The target is the bacterial thiamine biosynthesis protein ThiS.

Target sequence: MPHGHVEVHVNGRPQDVPPDTSVRELLARLGIAGERIAVAVNRSVVPRSAFDTHQLAAGDRVEILEAVGGG

Starting nanobody, numbered sequentially along its chain: QVQLQESGGGLVQPGGSLRLSCAASGDISIMSQLGWYRQSPGKQRELVATILSDGLAAHVYSVKGRFTISRENAKNAWYLQMNSLKPEDTGVYYCHALKTPTDDSWGQGTQVTVSS

Here is the predicted structure of the unmutated complex.
């Protein structure tokens, strides 16, 4: 892997991303869009307000989930 | 440290329903999130559903439309309603309470077996 990429795991599968990739950028790279998306990193939910600022690190385990309960 | 105890597991036929309960020994209103995980033999423990302090629920896509997480702060409890159960839902289900990313608690697990 060239310098500047790190490996994370998304729904149990490896994914290489640039360093300091945010949760929002990860979703965009994977082509994942929608209003009812929740994301957990290392078993802790990242609030949607933090998608643009939460940066991923090597070895992070990311779960992309269906959000329910909003109107 | 909060102690957690699951109940409501058992043997059920495909298409059946179960309701899991998690009872906590302390105040769950201070937890940032509550959840359910499951583990099949020989596999890693996986997230099934989580519910935040503001009531936002999230479920893995494999249980979409079939499972519903809910909570009752007044009873220090949360639940997993499991409908339309499939053999692949078989496993040990654990409840989980997260206060901070480094301060969490797990239950002992309850077996769910879906078999004809």
């Amino acid at each position: 892997m060239p310098h500047g990429h790190v490996e994370v795991h998304v729904n149990g599968r490896p994914q290489d991303v640039p360093p300091d990739t945010s949760v929002r950028e990860l979703l965009a790279r994977l082509g994942i869009a929608g209003e009812r998306i929740a994301v957990a990193v290392n078993r802790s939910v990242v609030p949607r307000s933090a998608f643009d600022t939460h940066q991923l690190a090597a070895g992070d385990r990311v779960e992309i989930l269906e959000a329910v309960g909003g109107g | 440290q909060v102690q957690l105890q699951e109940s409501g597991g058992g043997l059920v036929q495909p298409g059946g329903s179960l309701r899991l309960s998690c009872a906590a020994s302390g105040d769950i209103s201070i937890m940032s999130q509550l959840g359910w995980y499951r583990q099949s033999p020989g596999k890693q423990r996986e997230l099934v559903a989580t519910i935040l302090s503001d009531g936002l629920a999230a479920h893995v896509y494999s249980v979409k439309g079939r499972f519903t997480i809910s909570r009752e702060n007044a009873k220090n409890a949360w639940y997993l309603q499991m409908n339309s159960l499939k053999p692949e839902d078989t496993g040990v289900y654990y409840c989980h309470a997260l206060k901070t990313p480094t301060d969490d608690s797990w239950g002992q697990g309850t077996q769910v077996t879906v078999s004809s």

None of these binders has been made or assayed; all structures and binding effects are computed predictions.

## Positions 57 and 58

In the binder's CDR2, Ala57 hydrogen bonds backbone to backbone with target Val68, and Ala58 rests against target Leu65. What does Ala57→Leu/Ala58→Leu do?

The modelled interface deteriorates, so the starting design remains the baseline. Leu57 keeps the backbone bond, Leu58 adds target Ala38, Val45 and Ala67, and binder Leu56 settles against Ala67, but binder Val60 leaves Leu65. The bulk may shift the fit, though neither substitution can be blamed alone.

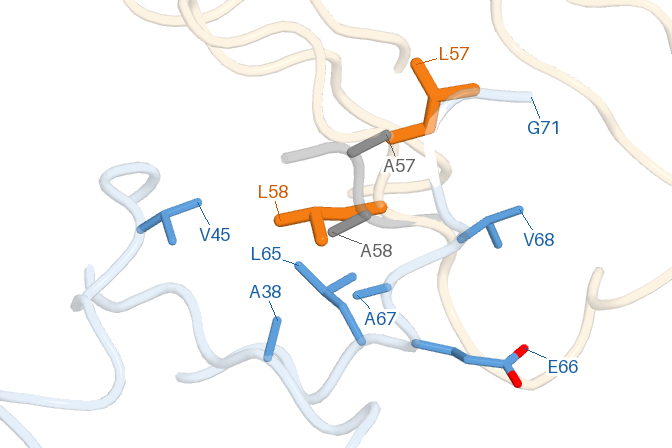
Ala57→Leu/Ala58→Leu near target Ala38, Val45, Leu65 and Val68, with old side chains gray, new ones orange and target residues blue. The close-ups each come from a single predicted structure, whose polar contacts are dashed; some don't hold up in repeat predictions, and the text doesn't count them.

## Position 59

The backbone of binder His59 hydrogen bonds to that of target Glu66. How does His59→Pro fare?

The modelled interface deteriorates sharply, and no reliable binding arrangement emerges. Proline lacks an amide hydrogen and restricts the backbone, which probably disrupts pairing with this target strand.

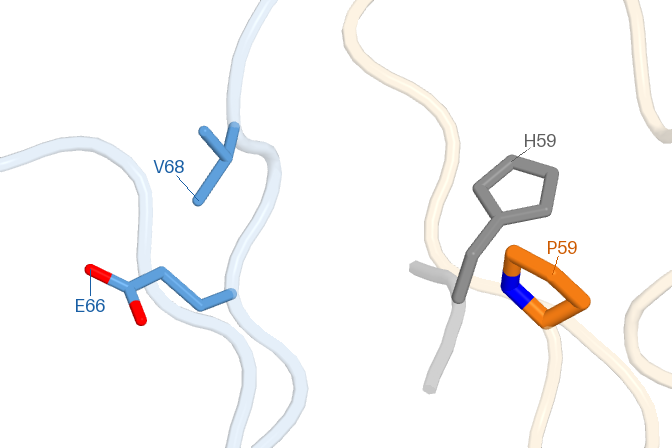
His59→Pro beside target Glu66 and Val68.

## Position 98

Leu98, in the binder's CDR3, lies against target Ser44. What follows from Leu98→Arg?

The modelled interface deteriorates greatly, leaving the binder's placement uncertain. A positive charge may be unwelcome so near target Arg43.

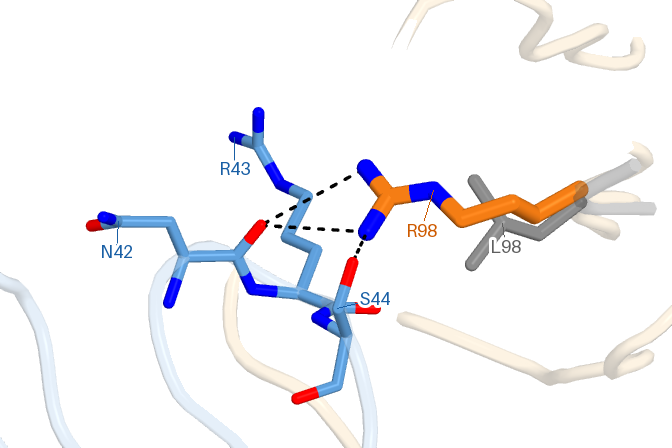
Leu98→Arg with target Asn42, Arg43 and Ser44.

## Position 33

Gln33, in the binder's CDR1, hydrogen bonds to the backbone of target Arg43 and Val45 and touches Ser44 and Val45. What happens with Gln33→Arg?

The modelled interface deteriorates severely, and the variant cannot be placed with confidence. Glutamine's amide both donates and accepts hydrogen bonds, a pattern that the longer, donor-only arginine side chain probably cannot reproduce.

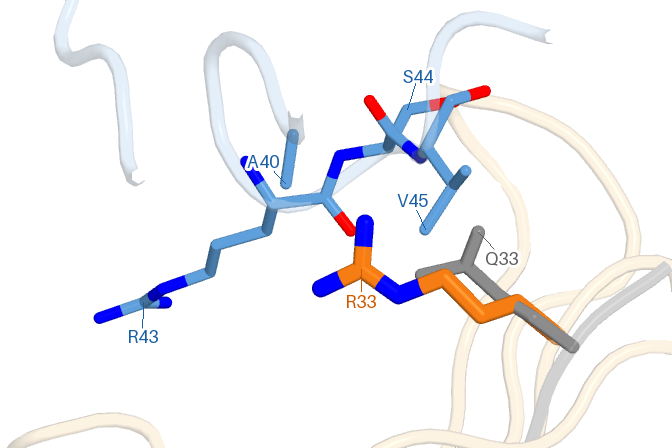
Gln33→Arg, overlaid on the baseline pose, with target Ala40, Arg43, Ser44 and Val45.

## Positions 54 and 56

In the binder's CDR2, Asp54 has no lasting target contact, and Leu56 only grazes target Ala67 and Val68. What is the effect of Asp54→Ser/Leu56→Phe?

The modelled interface improves, and this variant becomes the baseline. Phe56 lies against target Ala38 and Ala67, binder His59 gains a hydrogen bond to target Glu66, and Ser54 stays unengaged. Covering the alanines with a ring might help, as might removing the aspartate's charge; this variant cannot separate the effects.

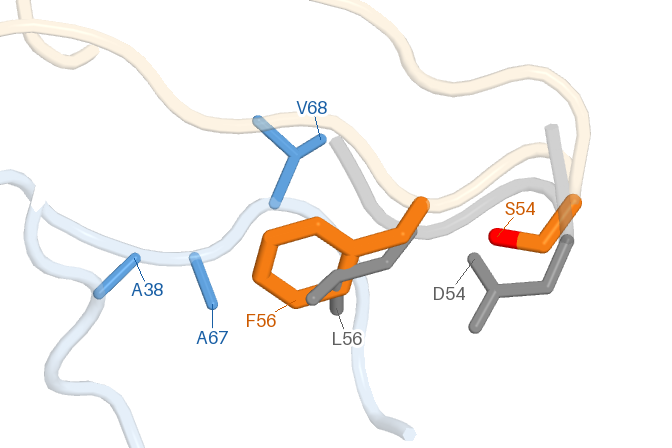
Asp54→Ser/Leu56→Phe with target Ala38, Ala67 and Val68.

## Position 104

Asp104, in the binder's CDR3, forms a salt bridge with target Arg43. How does Asp104→Trp compare?

The modelled interface deteriorates heavily. Trp104 finds no steady partner, and binder His59 loses its new bond to target Glu66, although binder Tyr61 gains one to the backbone of target Leu65. Losing the charge pair is the likely cost.

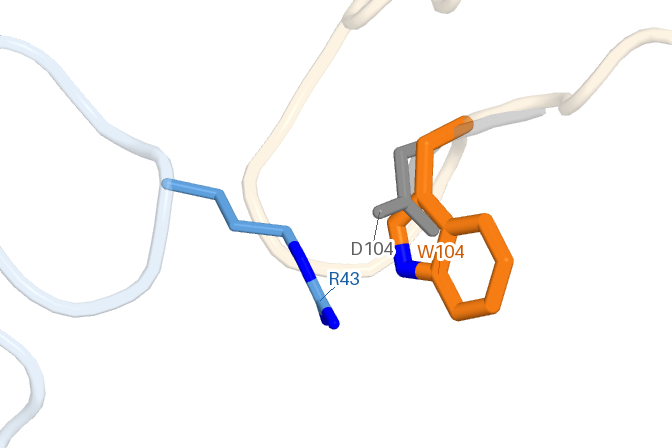
Asp104→Trp with target Arg43.

## Position 50

Thr50, in the binder's CDR2, just brushes target Val45 and Leu65. What does Thr50→Arg bring?

The modelled interface deteriorates sharply, with no dependable model of the complex. A long, charged side chain probably fits poorly beside these nonpolar residues.

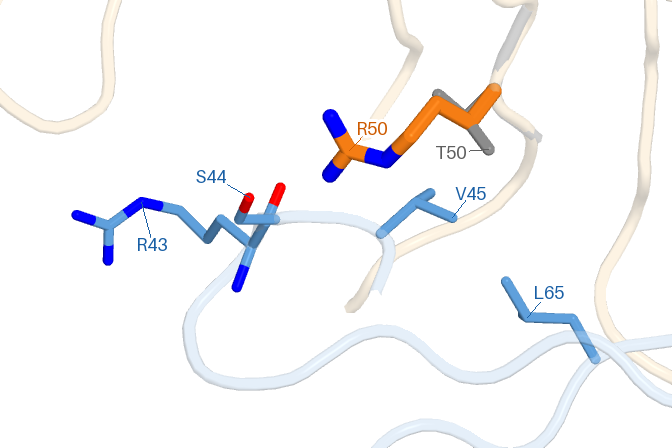
Thr50→Arg, overlaid on the baseline pose, with target Arg43, Ser44, Val45 and Leu65.

## Position 33 again

Binder Gln33 still bonds to the backbone of target Arg43 and Val45 and leans on Val45. What comes of Gln33→Phe?

The modelled interface deteriorates greatly, and how the variant would sit is unclear. The ring cannot replace the amide's hydrogen bonds. Together with the arginine result, this suggests a need for glutamine's particular size and polarity.

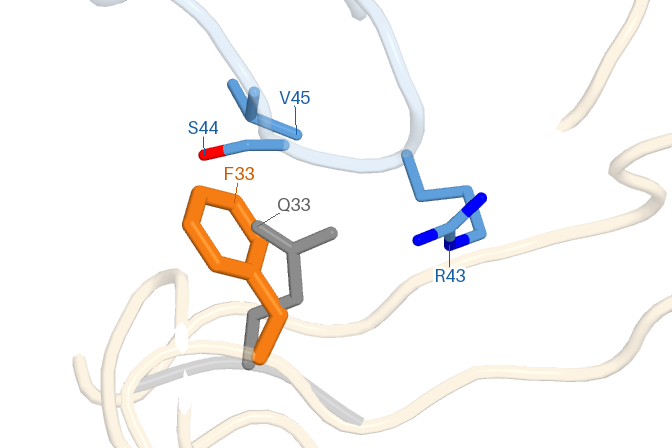
Gln33→Phe, overlaid on the baseline pose, with target Arg43, Ser44 and Val45.

## Position 98 again

Binder Leu98 still touches target Ser44. How does Leu98→Arg fare in a baseline carrying Ser54 and Phe56?

Once more the modelled interface deteriorates severely. This time Arg98 can be placed: it hydrogen bonds to target Ser44 and the backbone of Asn42 and Arg43, while binder Tyr61 gains a bond to the backbone of target Leu65. However, Arg98 also presses against the positive Arg43, and repulsion plausibly outweighs the added bonds.

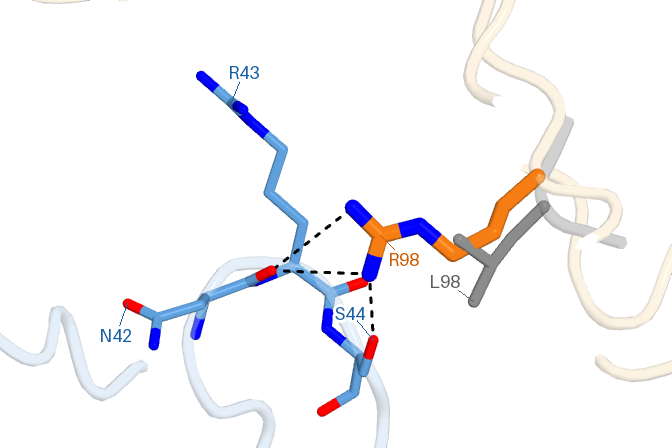
Leu98→Arg beside target Asn42, Arg43 and Ser44.

## Position 104 again

Binder Asp104 pairs its charge with target Arg43. What does Asp104→Glu change?

The modelled interface improves, and Glu104 joins the baseline. The salt bridge persists and no new partner appears. Glutamate's extra methylene may let the charges meet at a more comfortable distance or angle.

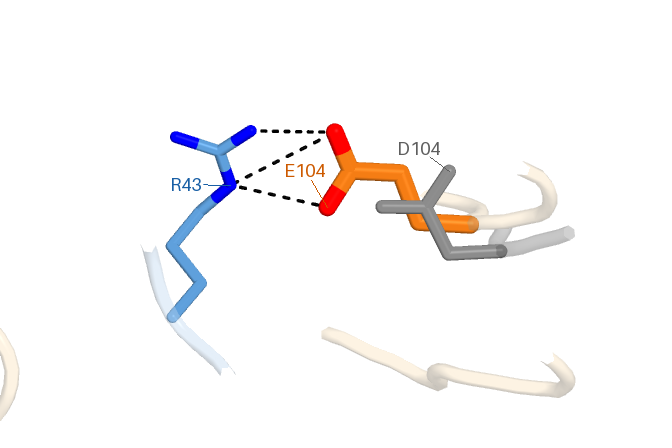
Asp104→Glu with target Arg43.

## Position 57 alone

Binder Ala57 now nestles against target Val68 as well as pairing with its backbone. What happens with Ala57→Gln?

The modelled interface improves, so Gln57 is carried forward. It makes the same backbone bond and also rests on Val68, so the contacts do not explain the gain.

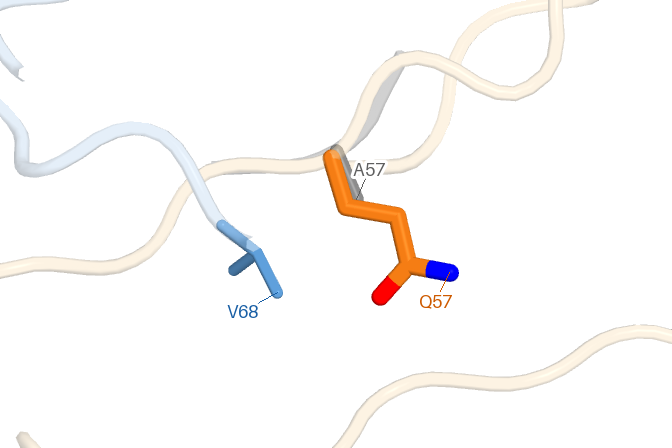
Ala57→Gln with target Val68.

## Another residue at 104

Binder Glu104 lies along target Arg43 and forms a salt bridge with it. How does Glu104→Tyr compare?

The modelled interface deteriorates. Aromatic rings can stack on arginine, but Tyr104, like tryptophan earlier, keeps no stable target contact. The variants here point to a preference for negative charge.

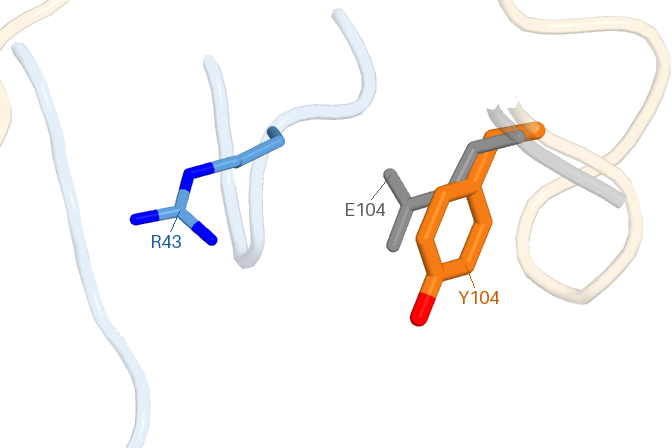
Glu104→Tyr with target Arg43.

## Position 96

His96, in the binder's CDR3, makes only glancing contact with target Arg43. What follows from His96→Trp?

The modelled interface deteriorates. Trp96 does reach Arg43, while binder Gln33 gains contact with target Val45 and the backbone of binder Leu47 bonds to target Glu63. Yet binder Glu104 no longer lies along Arg43, suggesting that the indole displaces a more useful contact.

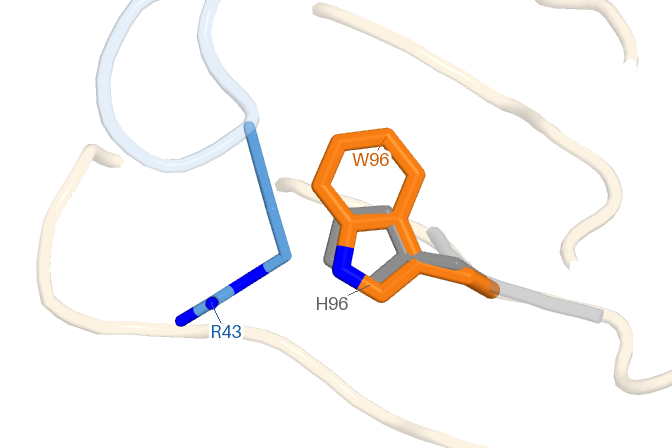
His96→Trp with target Arg43.

## Position 56 alone

Binder Phe56 covers target Ala38 and Ala67. What does Phe56→Leu, a return to the starting residue, do?

The modelled interface holds about level, and the baseline keeps Phe56. Leu56 meets target Gly71 instead. Binder Gln57 stops resting on target Val68, but binder Gln33 gains contact with target Ser44 and Val45, and binder His59 with target Glu66. These shifts may cancel out. The ring seems dispensable here, so Ser54 may have contributed to the earlier gain.

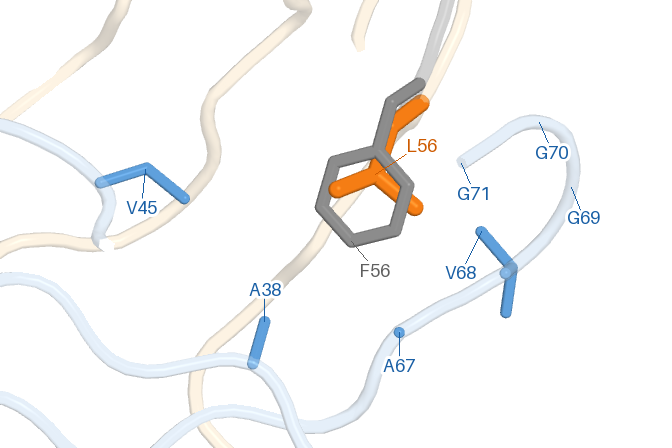
Phe56→Leu with target Ala38, Val45 and Ala67 through Gly71.

## Position 52

Leu52, in the binder's CDR2, sits against target Val45. What is the effect of Leu52→Asn?

The modelled interface deteriorates sharply. Asn52 has no steady contact, and binder Gln33 loses its bonds to the backbone of target Arg43 and Val45, although it now touches Val45 and binder His96 touches Arg43. Leucine probably supplies a hydrophobic contact that also keeps Gln33 aligned with the target loop.

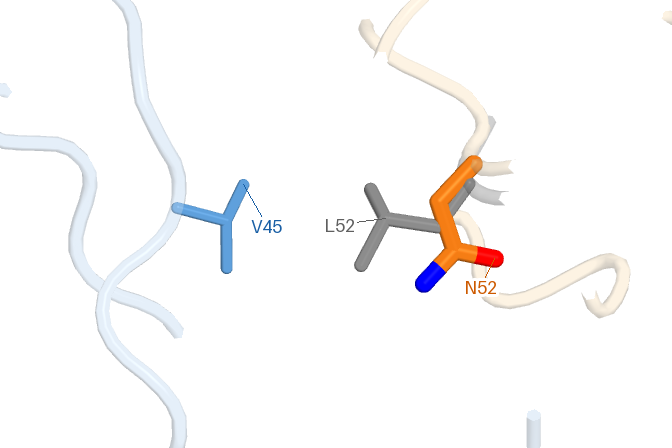
Leu52→Asn with target Val45.

## Position 50 again

Binder Thr50 now only skims target Val45. How does Thr50→Ile fare?

The modelled interface deteriorates, even though Ile50 makes fuller contact with target Val45 and Leu65. Since both larger residues tried here do worse than threonine, space may be tight, or the hydroxyl may matter within the binder.

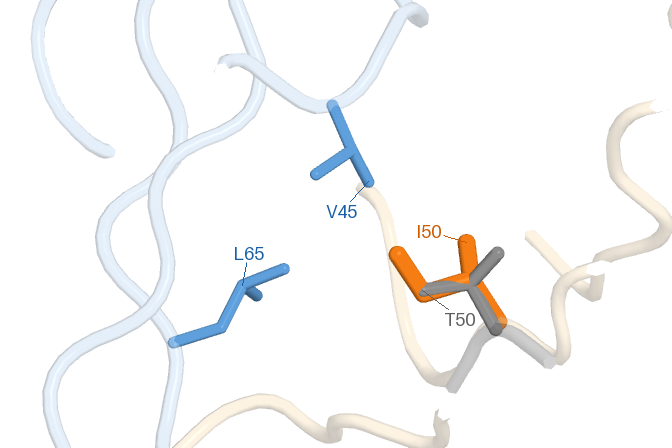
Thr50→Ile with target Val45 and Leu65.

## Position 58 alone

Binder Ala58 rests against target Leu65. What comes of Ala58→Met?

The modelled interface deteriorates. Met58 spans target Ala38, Val45 and Leu65, and binder Gln33 and His59 gain contact with target Val45 and Glu66 respectively, but binder Phe56 loses Ala38. As may have happened with leucine here, the larger side chain seems to gain contacts at a neighbor's expense.

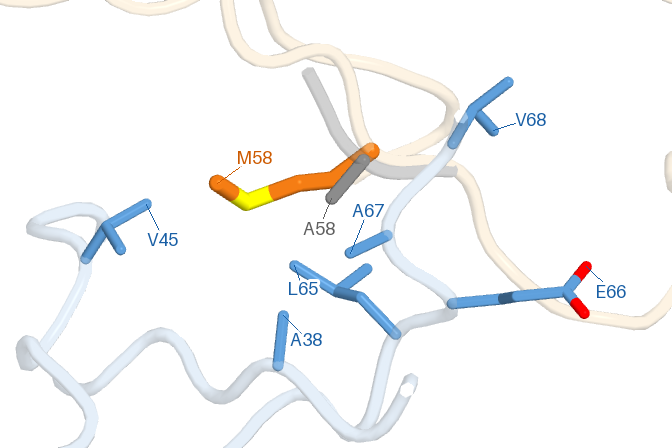
Ala58→Met with target Ala38, Val45 and Leu65 through Val68.

## What the predictions favor

The best design carries Asp54→Ser/Leu56→Phe/Ala57→Gln/Asp104→Glu, and its modelled interface improves greatly over the start.

Its sequence: QVQLQESGGGLVQPGGSLRLSCAASGDISIMSQLGWYRQSPGKQRELVATILSSGFQAHVYSVKGRFTISRENAKNAWYLQMNSLKPEDTGVYYCHALKTPTDESWGQGTQVTVSS

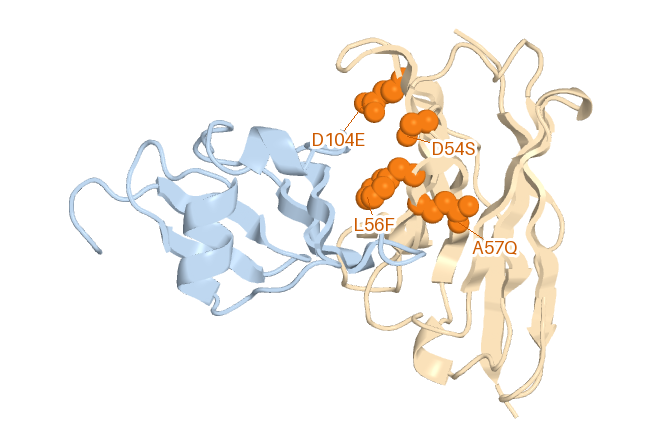
The whole final complex, with the target pale blue, the binder pale orange and side chains that differ from the start as orange spheres.

At the target loop from Arg43 to Val45, the predictions favor matched charge and hydrogen bonding. Binder position 104 does best with an acid facing Arg43, glutamate ahead of aspartate, while binder Tyr37 and Trp106 also flank that arginine. The binder benefits from Gln33 bonding to the loop's backbone, hydrophobic Leu52 on Val45 and uncharged Leu98 on Ser44.

Along target Leu65 to Val68, they favor backbone pairing through binder positions 57 and 59, with glutamine preferred to alanine at 57. Small residues suit binder positions 50 and 58, and either phenylalanine or leucine serves at 56. The binder's framework also takes part, though it is not varied here: Leu47 and Tyr61 cover target Leu65, Lys64 forms a salt bridge with target Glu66, and Gln44 and Arg45 hydrogen bond to target Arg61.

In the binder, the predictions argue against proline at 59, arginine at 33, 50 or 98, aromatic replacements at 33 or 104, and asparagine at 52. They also disfavor extra bulk at 50, 58 and 96, where larger side chains can touch more of the target and still give a poorer modelled interface.